# Side-chain chemistry at a nanobody interface with an ArsR regulator

A surface that mixes aromatic rings with histidines, glutamines and acidic residues poses a double problem: a binder must cover the nonpolar faces without leaving the polar groups between them buried and unpaired. The target here, an ArsR family transcriptional regulator from Moraxellaceae, presents such a surface, largely on helices, to a nanobody.

Target sequence: MPNYPLPAGSNHCPVSDALDIIGGKWKVLILYHLQHSAKRFNELRRDLPDITQRMLTLQLKELVRDGVIQRFDYQEVPPKVEYSLTEQGQTLFPVLHAMHIWGENHARRCLKIRQTSALTEDFQSGTTAPD

Starting nanobody: QVQLQESGGGLVQAGGSLRLSCAASGTGFRIYIMGWYRQAPGKERELVAGINSNGYAYYADSVKGRFTISRDNAKNTVYLQMNSLKPEDTAVYYCAVDAPPPGSSRLISIYWGQGTQVTVSS

Computed backbone of the complex, before any changes:
């Protein structure tokens, strides 16, 4: 596994390290759904209906390589394989949760802007984020 | 629709304890994350603690060692045990729940309780 040391004078950015692990459209979504439970491949496909089988396979392989999820083969007949968060992957929970809250608040701001443009004299009702 | 019922707030002396609870009810939803936020007058709402279905919990630095979050998955209920309370903990405490809307996996929404007042007198 390549290591990026954090010495003085490095152009290394720890945010970039996190993005190397969770960046892209699908990895954050996969990790977020695994907050619920361990899941089989097809359960994750149902959670992410726009992902292709090939893309999900690649994303899971990379998340396993980076140590944030684990693959467990129960060695049963019929085969049972599940993916779950590792202990390291669990530590991403506050990061993912903050991203979700920010994203939801952003979507509410965008809806409010569109409604304000169309309904300039209306009172606000139910469109503002909680805080 | 998820409905949240908070309880356990009130007035307490500094150094005291309170236990908040929040029960989530509704049909056809999967609860991913349950948590507590707080908002003091003139301040932004801040995350206090959260817990996922796997039992992993995290805490704001200001409450670590004093507050404990737990959940009962069978009852869809989250608890916040608040010990060694300080006047700085005075705020309205909000239960928050992350879940996809019923019948959907494509969206995850955050559902908020009405809030319960916690007041810590010096």
């Amino acid at each position: 596994m390549p290591n990026y040391p954090l010495p003085a004078g490095s152009n290394h950015c720890p945010v970039s390290d996190a993005l190397d692990i969770i960046g892209g459209k699908w990895k954050v979504l996969i990790l977020y759904h695994l907050q619920h439970s361990a899941k089989r491949f097809n359960e994750l496909r149902r959670d992410l209906p726009d992902i292709t089988q090939r893309m999900l396979t690649l994303q899971l392989k990379e998340l396993v390589r980076d140590g944030v999820i684990q693959r467990f083969d129960y060695q049963e007949v019929p085969p049972k394989v599940e993916y779950s968060l590792t202990e390291q992957g669990q530590t991403l929970f506050p990061v993912l949760h903050a991203m979700h809250i920010w994203g939801e608040n952003h979507a509410r701001r965008c809806l409010k802007i569109r409604q304000t443009s169309a309904l300039t004299e209306d009172f606000q009702s139910g469109t503002t984020a909680p805080d | 629709q998820v409905q949240l019922q908070e309880s356990g707030g009130g007035l307490v002396q500094a150094g005291g304890s309170l236990r908040l609870s929040c029960a989530a009810s509704g049909t056809g939803f999967r609860i991913y994350i349950m948590g507590w936020y707080r908002q003091a007058p003139g301040k932004e709402r801040e995350l206090v603690a959260g817990i996922n279905s796997n039992g992993y919990a995290y805490y704001a630095d200001s409450v670590k060692g004093r507050f404990t979050i737990s959940r009962d998955n069978a009852k869809n209920t989250v608890y916040l045990q608040m010990n060694s309370l300080k006047p700085e903990d005075t705020a309205v405490y909000y239960c928050a729940v992350d879940a996809p809307p019923p019948g959907s996996s494509r969206l995850i929404s955050i559902y908020w309780g009405q809030g319960t007042q916690v007041t810590v007198s010096s």

All structures and effects on binding described here are computational predictions, not measurements. Residues are numbered sequentially along each chain, without an antibody numbering scheme. Each design modifies the running best, initially the starting nanobody.

## CDR1, CDR3 and the aromatic edge of CDR2

The first design is Y32Q+S109Y. In CDR1, binder Y32 lies against target Y32, H33 and H36 and hydrogen-bonds to H33, while S109 in CDR3 only grazes target H100 and E104. The pair is predicted to impair binding severely. No reliable complex emerges, so the new contacts are unknown. Glutamine may offer too little nonpolar surface, or tyrosine may crowd position 109.

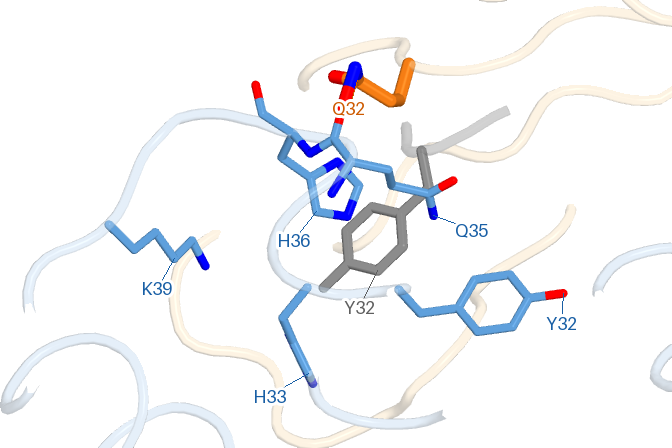
Y32Q, with the old side chain in gray, the new one in orange and target residues, including Y32, H33 and H36, in blue. Each close-up shows one of several predicted models, with close polar atoms joined by dashes; a bond that most other predictions lack is treated as absent in the text.

R106K+I108T alters CDR3, where R106 forms a salt bridge with target D50, and I108 rests on target Y32 and H100, its backbone hydrogen-bonded to the latter. The modelled interaction gets much weaker, and the nanobody's placement becomes uncertain. Because lysine keeps the charge, suspicion falls on the small, polar threonine, although neither change is tested alone.

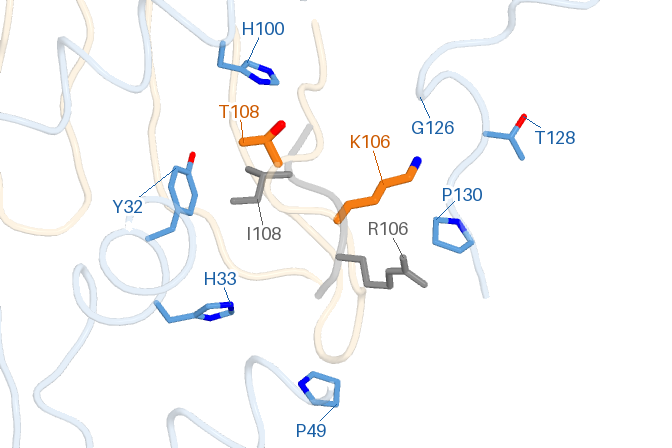
R106K+I108T, shown with target residues including Y32, H33, P49 and H100.

In CDR2, G50R+Y58F replaces a glycine that scarcely reaches target F93 and a tyrosine that covers target F93 and P94. This design is expected to reduce affinity, though less drastically than the preceding ones. Its geometry is unresolved, but phenylalanine preserves the ring, so a bulky, charged arginine beside a nonpolar patch is a plausible cause.

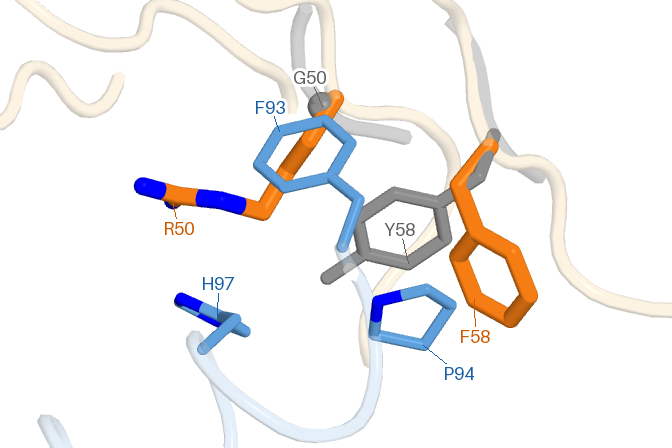
G50R+Y58F beside target F93, P94 and H97.

Y32L+S109Y returns to the tyrosine facing target Y32, H33 and H36 and the serine near target H100 and E104. Predicted affinity falls sharply, with no dependable structure to inspect. Polar and nonpolar replacements at binder position 32 thus fare alike, which could implicate either their shared partner S109Y or a poor fit of both.

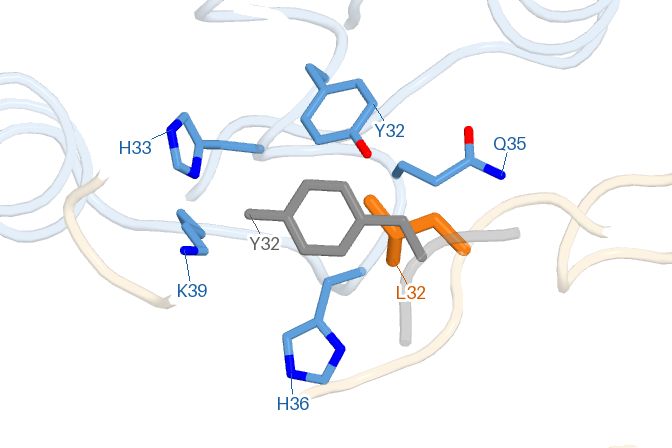
Y32L among target Y32, H33, Q35, H36 and K39.

Y56L+I108T changes the CDR2 tyrosine lying on target Q90 and F93, together with the isoleucine against target Y32 and H100. It is expected to reduce affinity greatly, and its contacts cannot be assigned. The recurrence of I108T suggests that position 108 needs nonpolar bulk, though losing the ring at 56 may also matter.

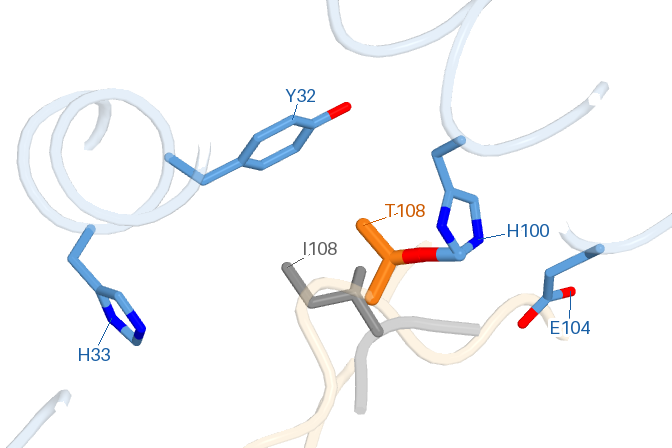
I108T with target Y32, H33, H100 and E104.

## CDR2 over target Q90, F93 and P94

With the starting nanobody still the running best, Y58N+S109T exchanges the ring over target F93 and P94 for an amide and adds a methyl group to the serine near target H100 and E104. The modelled interaction becomes far weaker, leaving no well-defined complex. Asparagine probably cannot reproduce the broad contact that an aromatic ring makes with phenylalanine and proline.

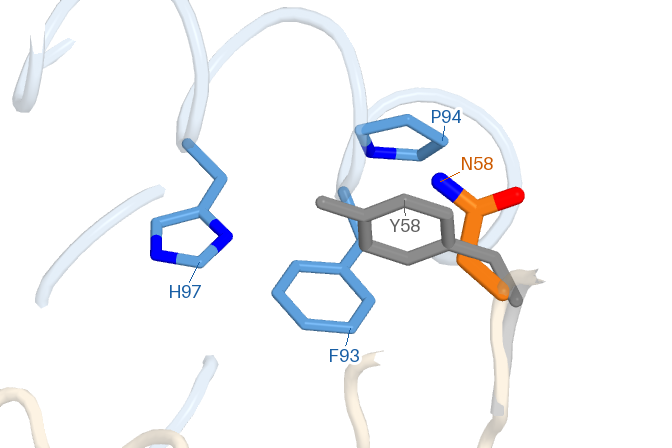
Y58N laid onto the earlier design's pose, with target F93, P94 and H97.

Y56N+Y58N replaces both CDR2 tyrosines, which together span target Q90, F93 and P94. A large loss of affinity is predicted. No trustworthy arrangement is found, but short polar side chains would presumably leave this patch poorly covered.

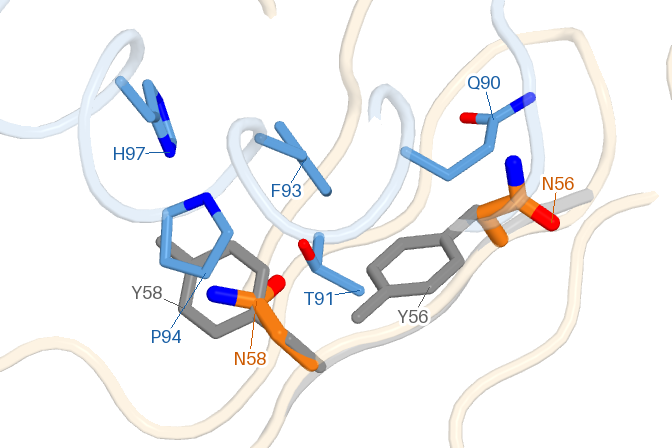
Y56N+Y58N superimposed on the earlier pose, beside target Q90, T91, F93 and P94.

In Y58L+R106K, the changes fall on the ring contacting target F93 and P94 and the arginine paired with target D50. They are predicted to impair binding heavily, and the binding mode is uncertain. Hydrophobicity alone may be insufficient at position 58, although the shorter reach of lysine could contribute.

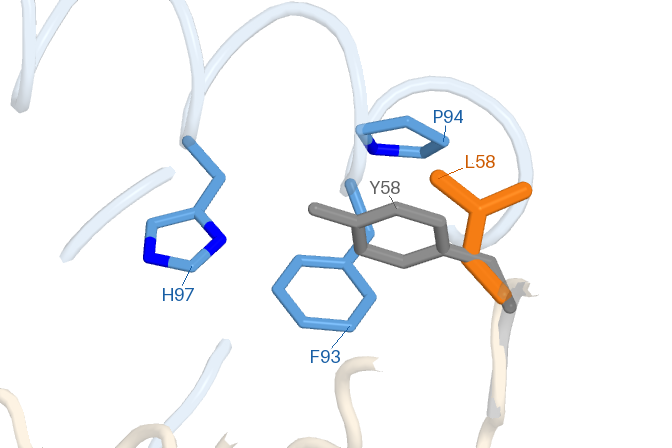
Y58L placed on the earlier pose, near target F93, P94 and H97.

N52D+Y56I also acts on CDR2. Binder N52 hydrogen-bonds to target Q35 and Q90 and touches F93, while binder Y56 leans on the same Q90 and F93. The modelled interaction weakens greatly, without a credible pose. Aspartate adds a charge and cannot donate hydrogen bonds as the amide does, and isoleucine lacks tyrosine's flat face; either could be responsible.

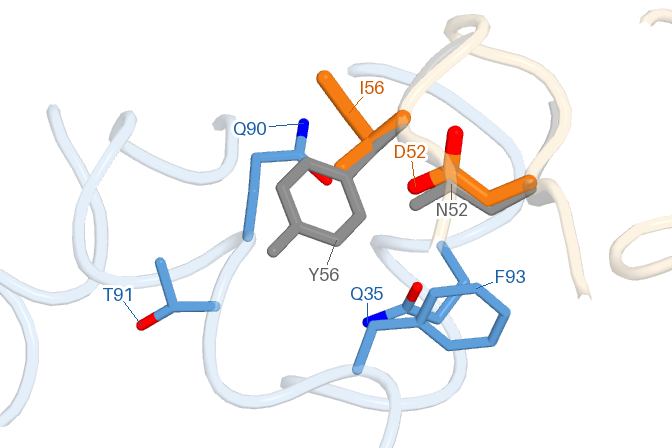
N52D+Y56I overlaid on the earlier pose, with target Q35, Q90, T91 and F93.

## The polar contacts around target Q35 and H97

S53Y+N54I changes the CDR2 turn. Binder S53 touches target H36 and shares a main-chain hydrogen bond with target Q35, and binder N54 bonds to the backbone of target L34. Affinity is expected to drop steeply. The new side chains cannot be located reliably, but tyrosine may be too large where the two backbones approach so closely.

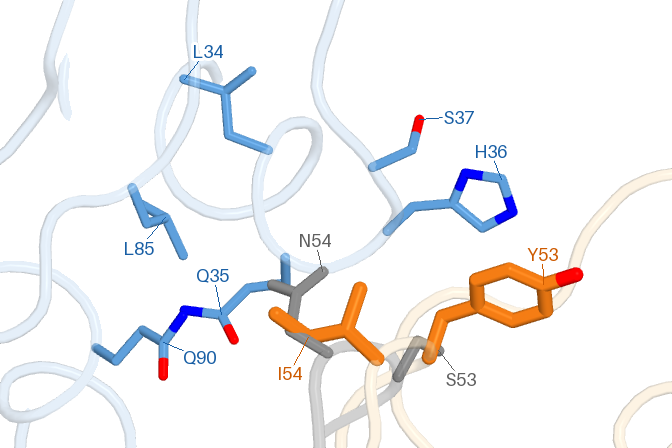
S53Y+N54I with target residues including L34, Q35, H36 and S37.

N52V+D98H replaces the asparagine bridging target Q35 and Q90 and the CDR3 aspartate that hydrogen-bonds to target Y32 and H97. This combination is predicted to impair binding strongly and yields no convincing complex. Disturbing polar contacts in two loops at once is a likely explanation.

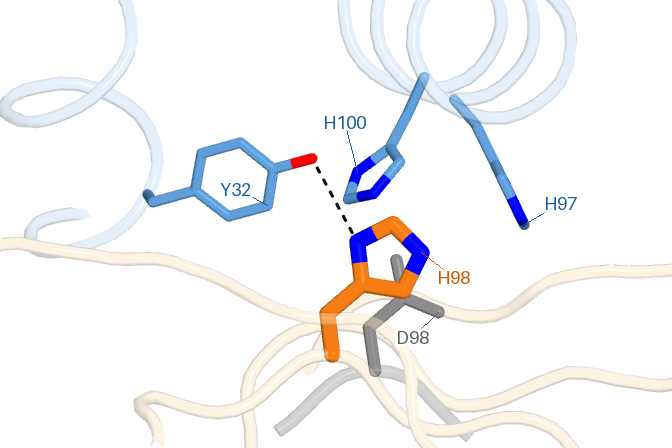
D98H beside target Y32, H97 and H100.

Y32M+N52R puts flexible side chains in place of the tyrosine against target Y32, H33 and H36 and the asparagine between target Q35 and Q90. The result is a much weaker modelled interaction of uncertain geometry. Aspartate, valine and arginine all accompany losses at position 52, consistent with a preference for a small neutral amide, though each comes with another change.

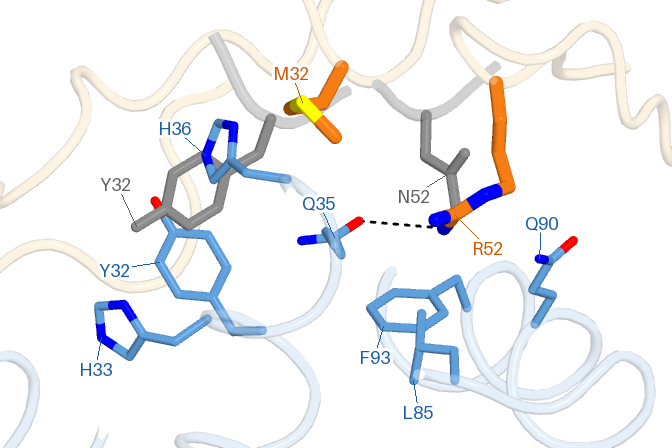
Y32M+N52R with target residues including Y32, H33, Q35 and Q90.

## The loops flanking target Y32

I33W+I108F, again made on the starting nanobody, enlarges two isoleucines that contact target Y32. I33 in CDR1 also touches target F93, and I108 in CDR3 also touches target H100. The design is predicted to improve binding greatly and becomes the running best.

W33 now lies against target H97, while F108 spreads across target Y32, L96, H97 and H100. Binder L47 replaces Y37 against target H97, binder L107 reaches target V28, and binder N54 gains a hydrogen bond to the target Q35 backbone. The bonds from binder N52 to target Q35 and from binder D98 to target H97 are lost. Broader aromatic packing against the histidines plausibly outweighs these losses, but the credit cannot be divided between the changes.

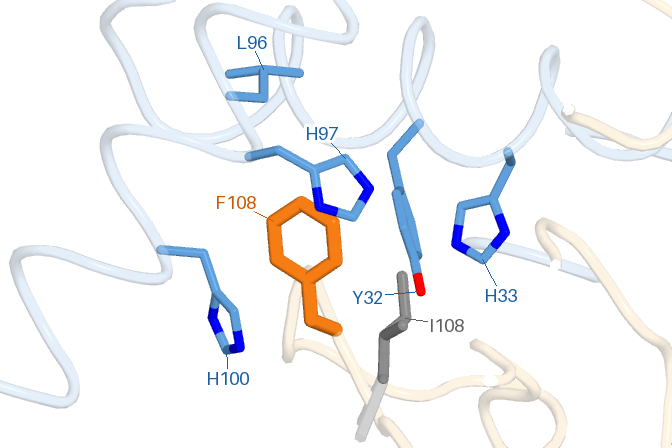
I108F among target Y32, H33, L96, H97 and H100.

On this new background, Y32Q+I110G changes the tyrosine still contacting target Y32, H33 and H36 and removes the CDR3 side chain resting on target H100. It is expected to reduce affinity sharply and is not carried forward. No reliable structure results. Both changes remove nonpolar surface, and glycine may also loosen CDR3.

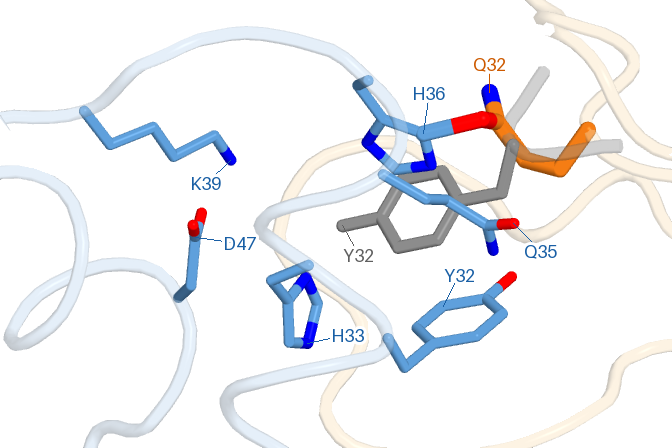
Y32Q with target residues including Y32, H33, H36 and D47.

Y32I+N54V replaces that same tyrosine, with its hydrogen bond to target H33, and the asparagine bonded to the backbone of target L34 and Q35. The modelled interaction gets stronger, making this the running best, with W33 and F108 retained.

Binder I32 sits against target Y32 and Q35, while V54 touches target S37 and forms a main-chain hydrogen bond with target Q35. Elsewhere, binder Y37 and Y56 gain packing against target H97 and F93, respectively, and binder D98 bonds to target H100. Binder E44 loses polar contacts with target N105 and R109, and binder L107 leaves target V28. Compact branched side chains may let the loops settle around target Q35. Neither Y32 nor N54 is indispensable in this binder, so the earlier losses at those positions may reflect side-chain shape, partner changes or background.

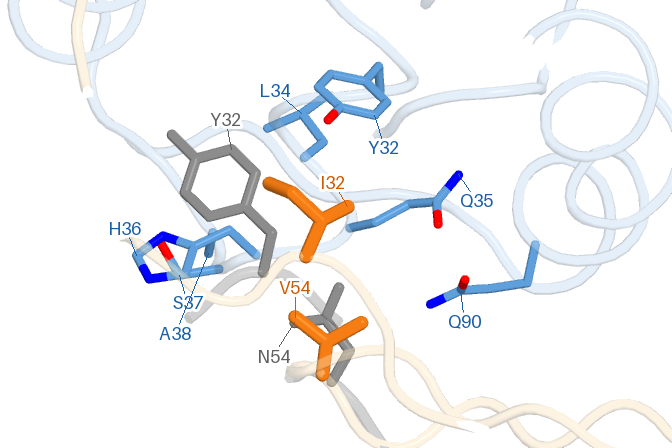
Y32I+N54V with target residues including Y32, L34, Q35 and S37.

## The interface as a whole

The best design overall is Y32I+I33W+N54V+I108F, which has a confidently modelled interface and is predicted to bind far better than the starting nanobody.

Final sequence: QVQLQESGGGLVQAGGSLRLSCAASGTGFRIIWMGWYRQAPGKERELVAGINSVGYAYYADSVKGRFTISRDNAKNTVYLQMNSLKPEDTAVYYCAVDAPPPGSSRLFSIYWGQGTQVTVSS

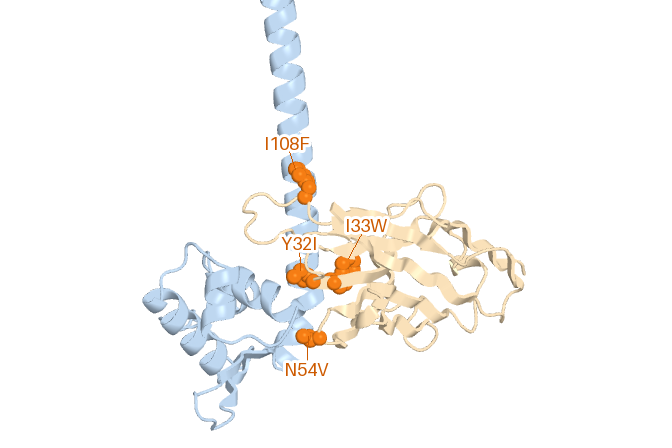
The final complex, with the target in pale blue, the binder in pale orange and the side chains that differ from the start as orange spheres.

The predictions favor large aromatic side chains at binder positions 33 and 108, introduced together. In the final complex, W33 covers target F93 and H97, whereas F108 has shifted to target E104, A107, R108 and L111, so its exact seat is less certain. Compact nonpolar residues are favored as a pair at 32 and 54, near target Q35.

The favored binder also keeps Y56 and Y58 over target Q90, F93 and P94, and I110 against target H100, I101 and E104. Its polar contacts include N52 with target Q90, the backbones of S53 and V54 with target Q35, Y37 with target H97, D98 with target Y32 and H100, and a salt bridge from R30 to target D47.

The predictions disfavor designs that remove the rings at binder positions 56 or 58, replace N52 or D98, or carry glutamine at 32, lysine at 106, threonine at 108, glycine at 110, or larger residues at 50, 53 or 109. Because the changes all come in pairs, these cautions apply most firmly to the combinations tried.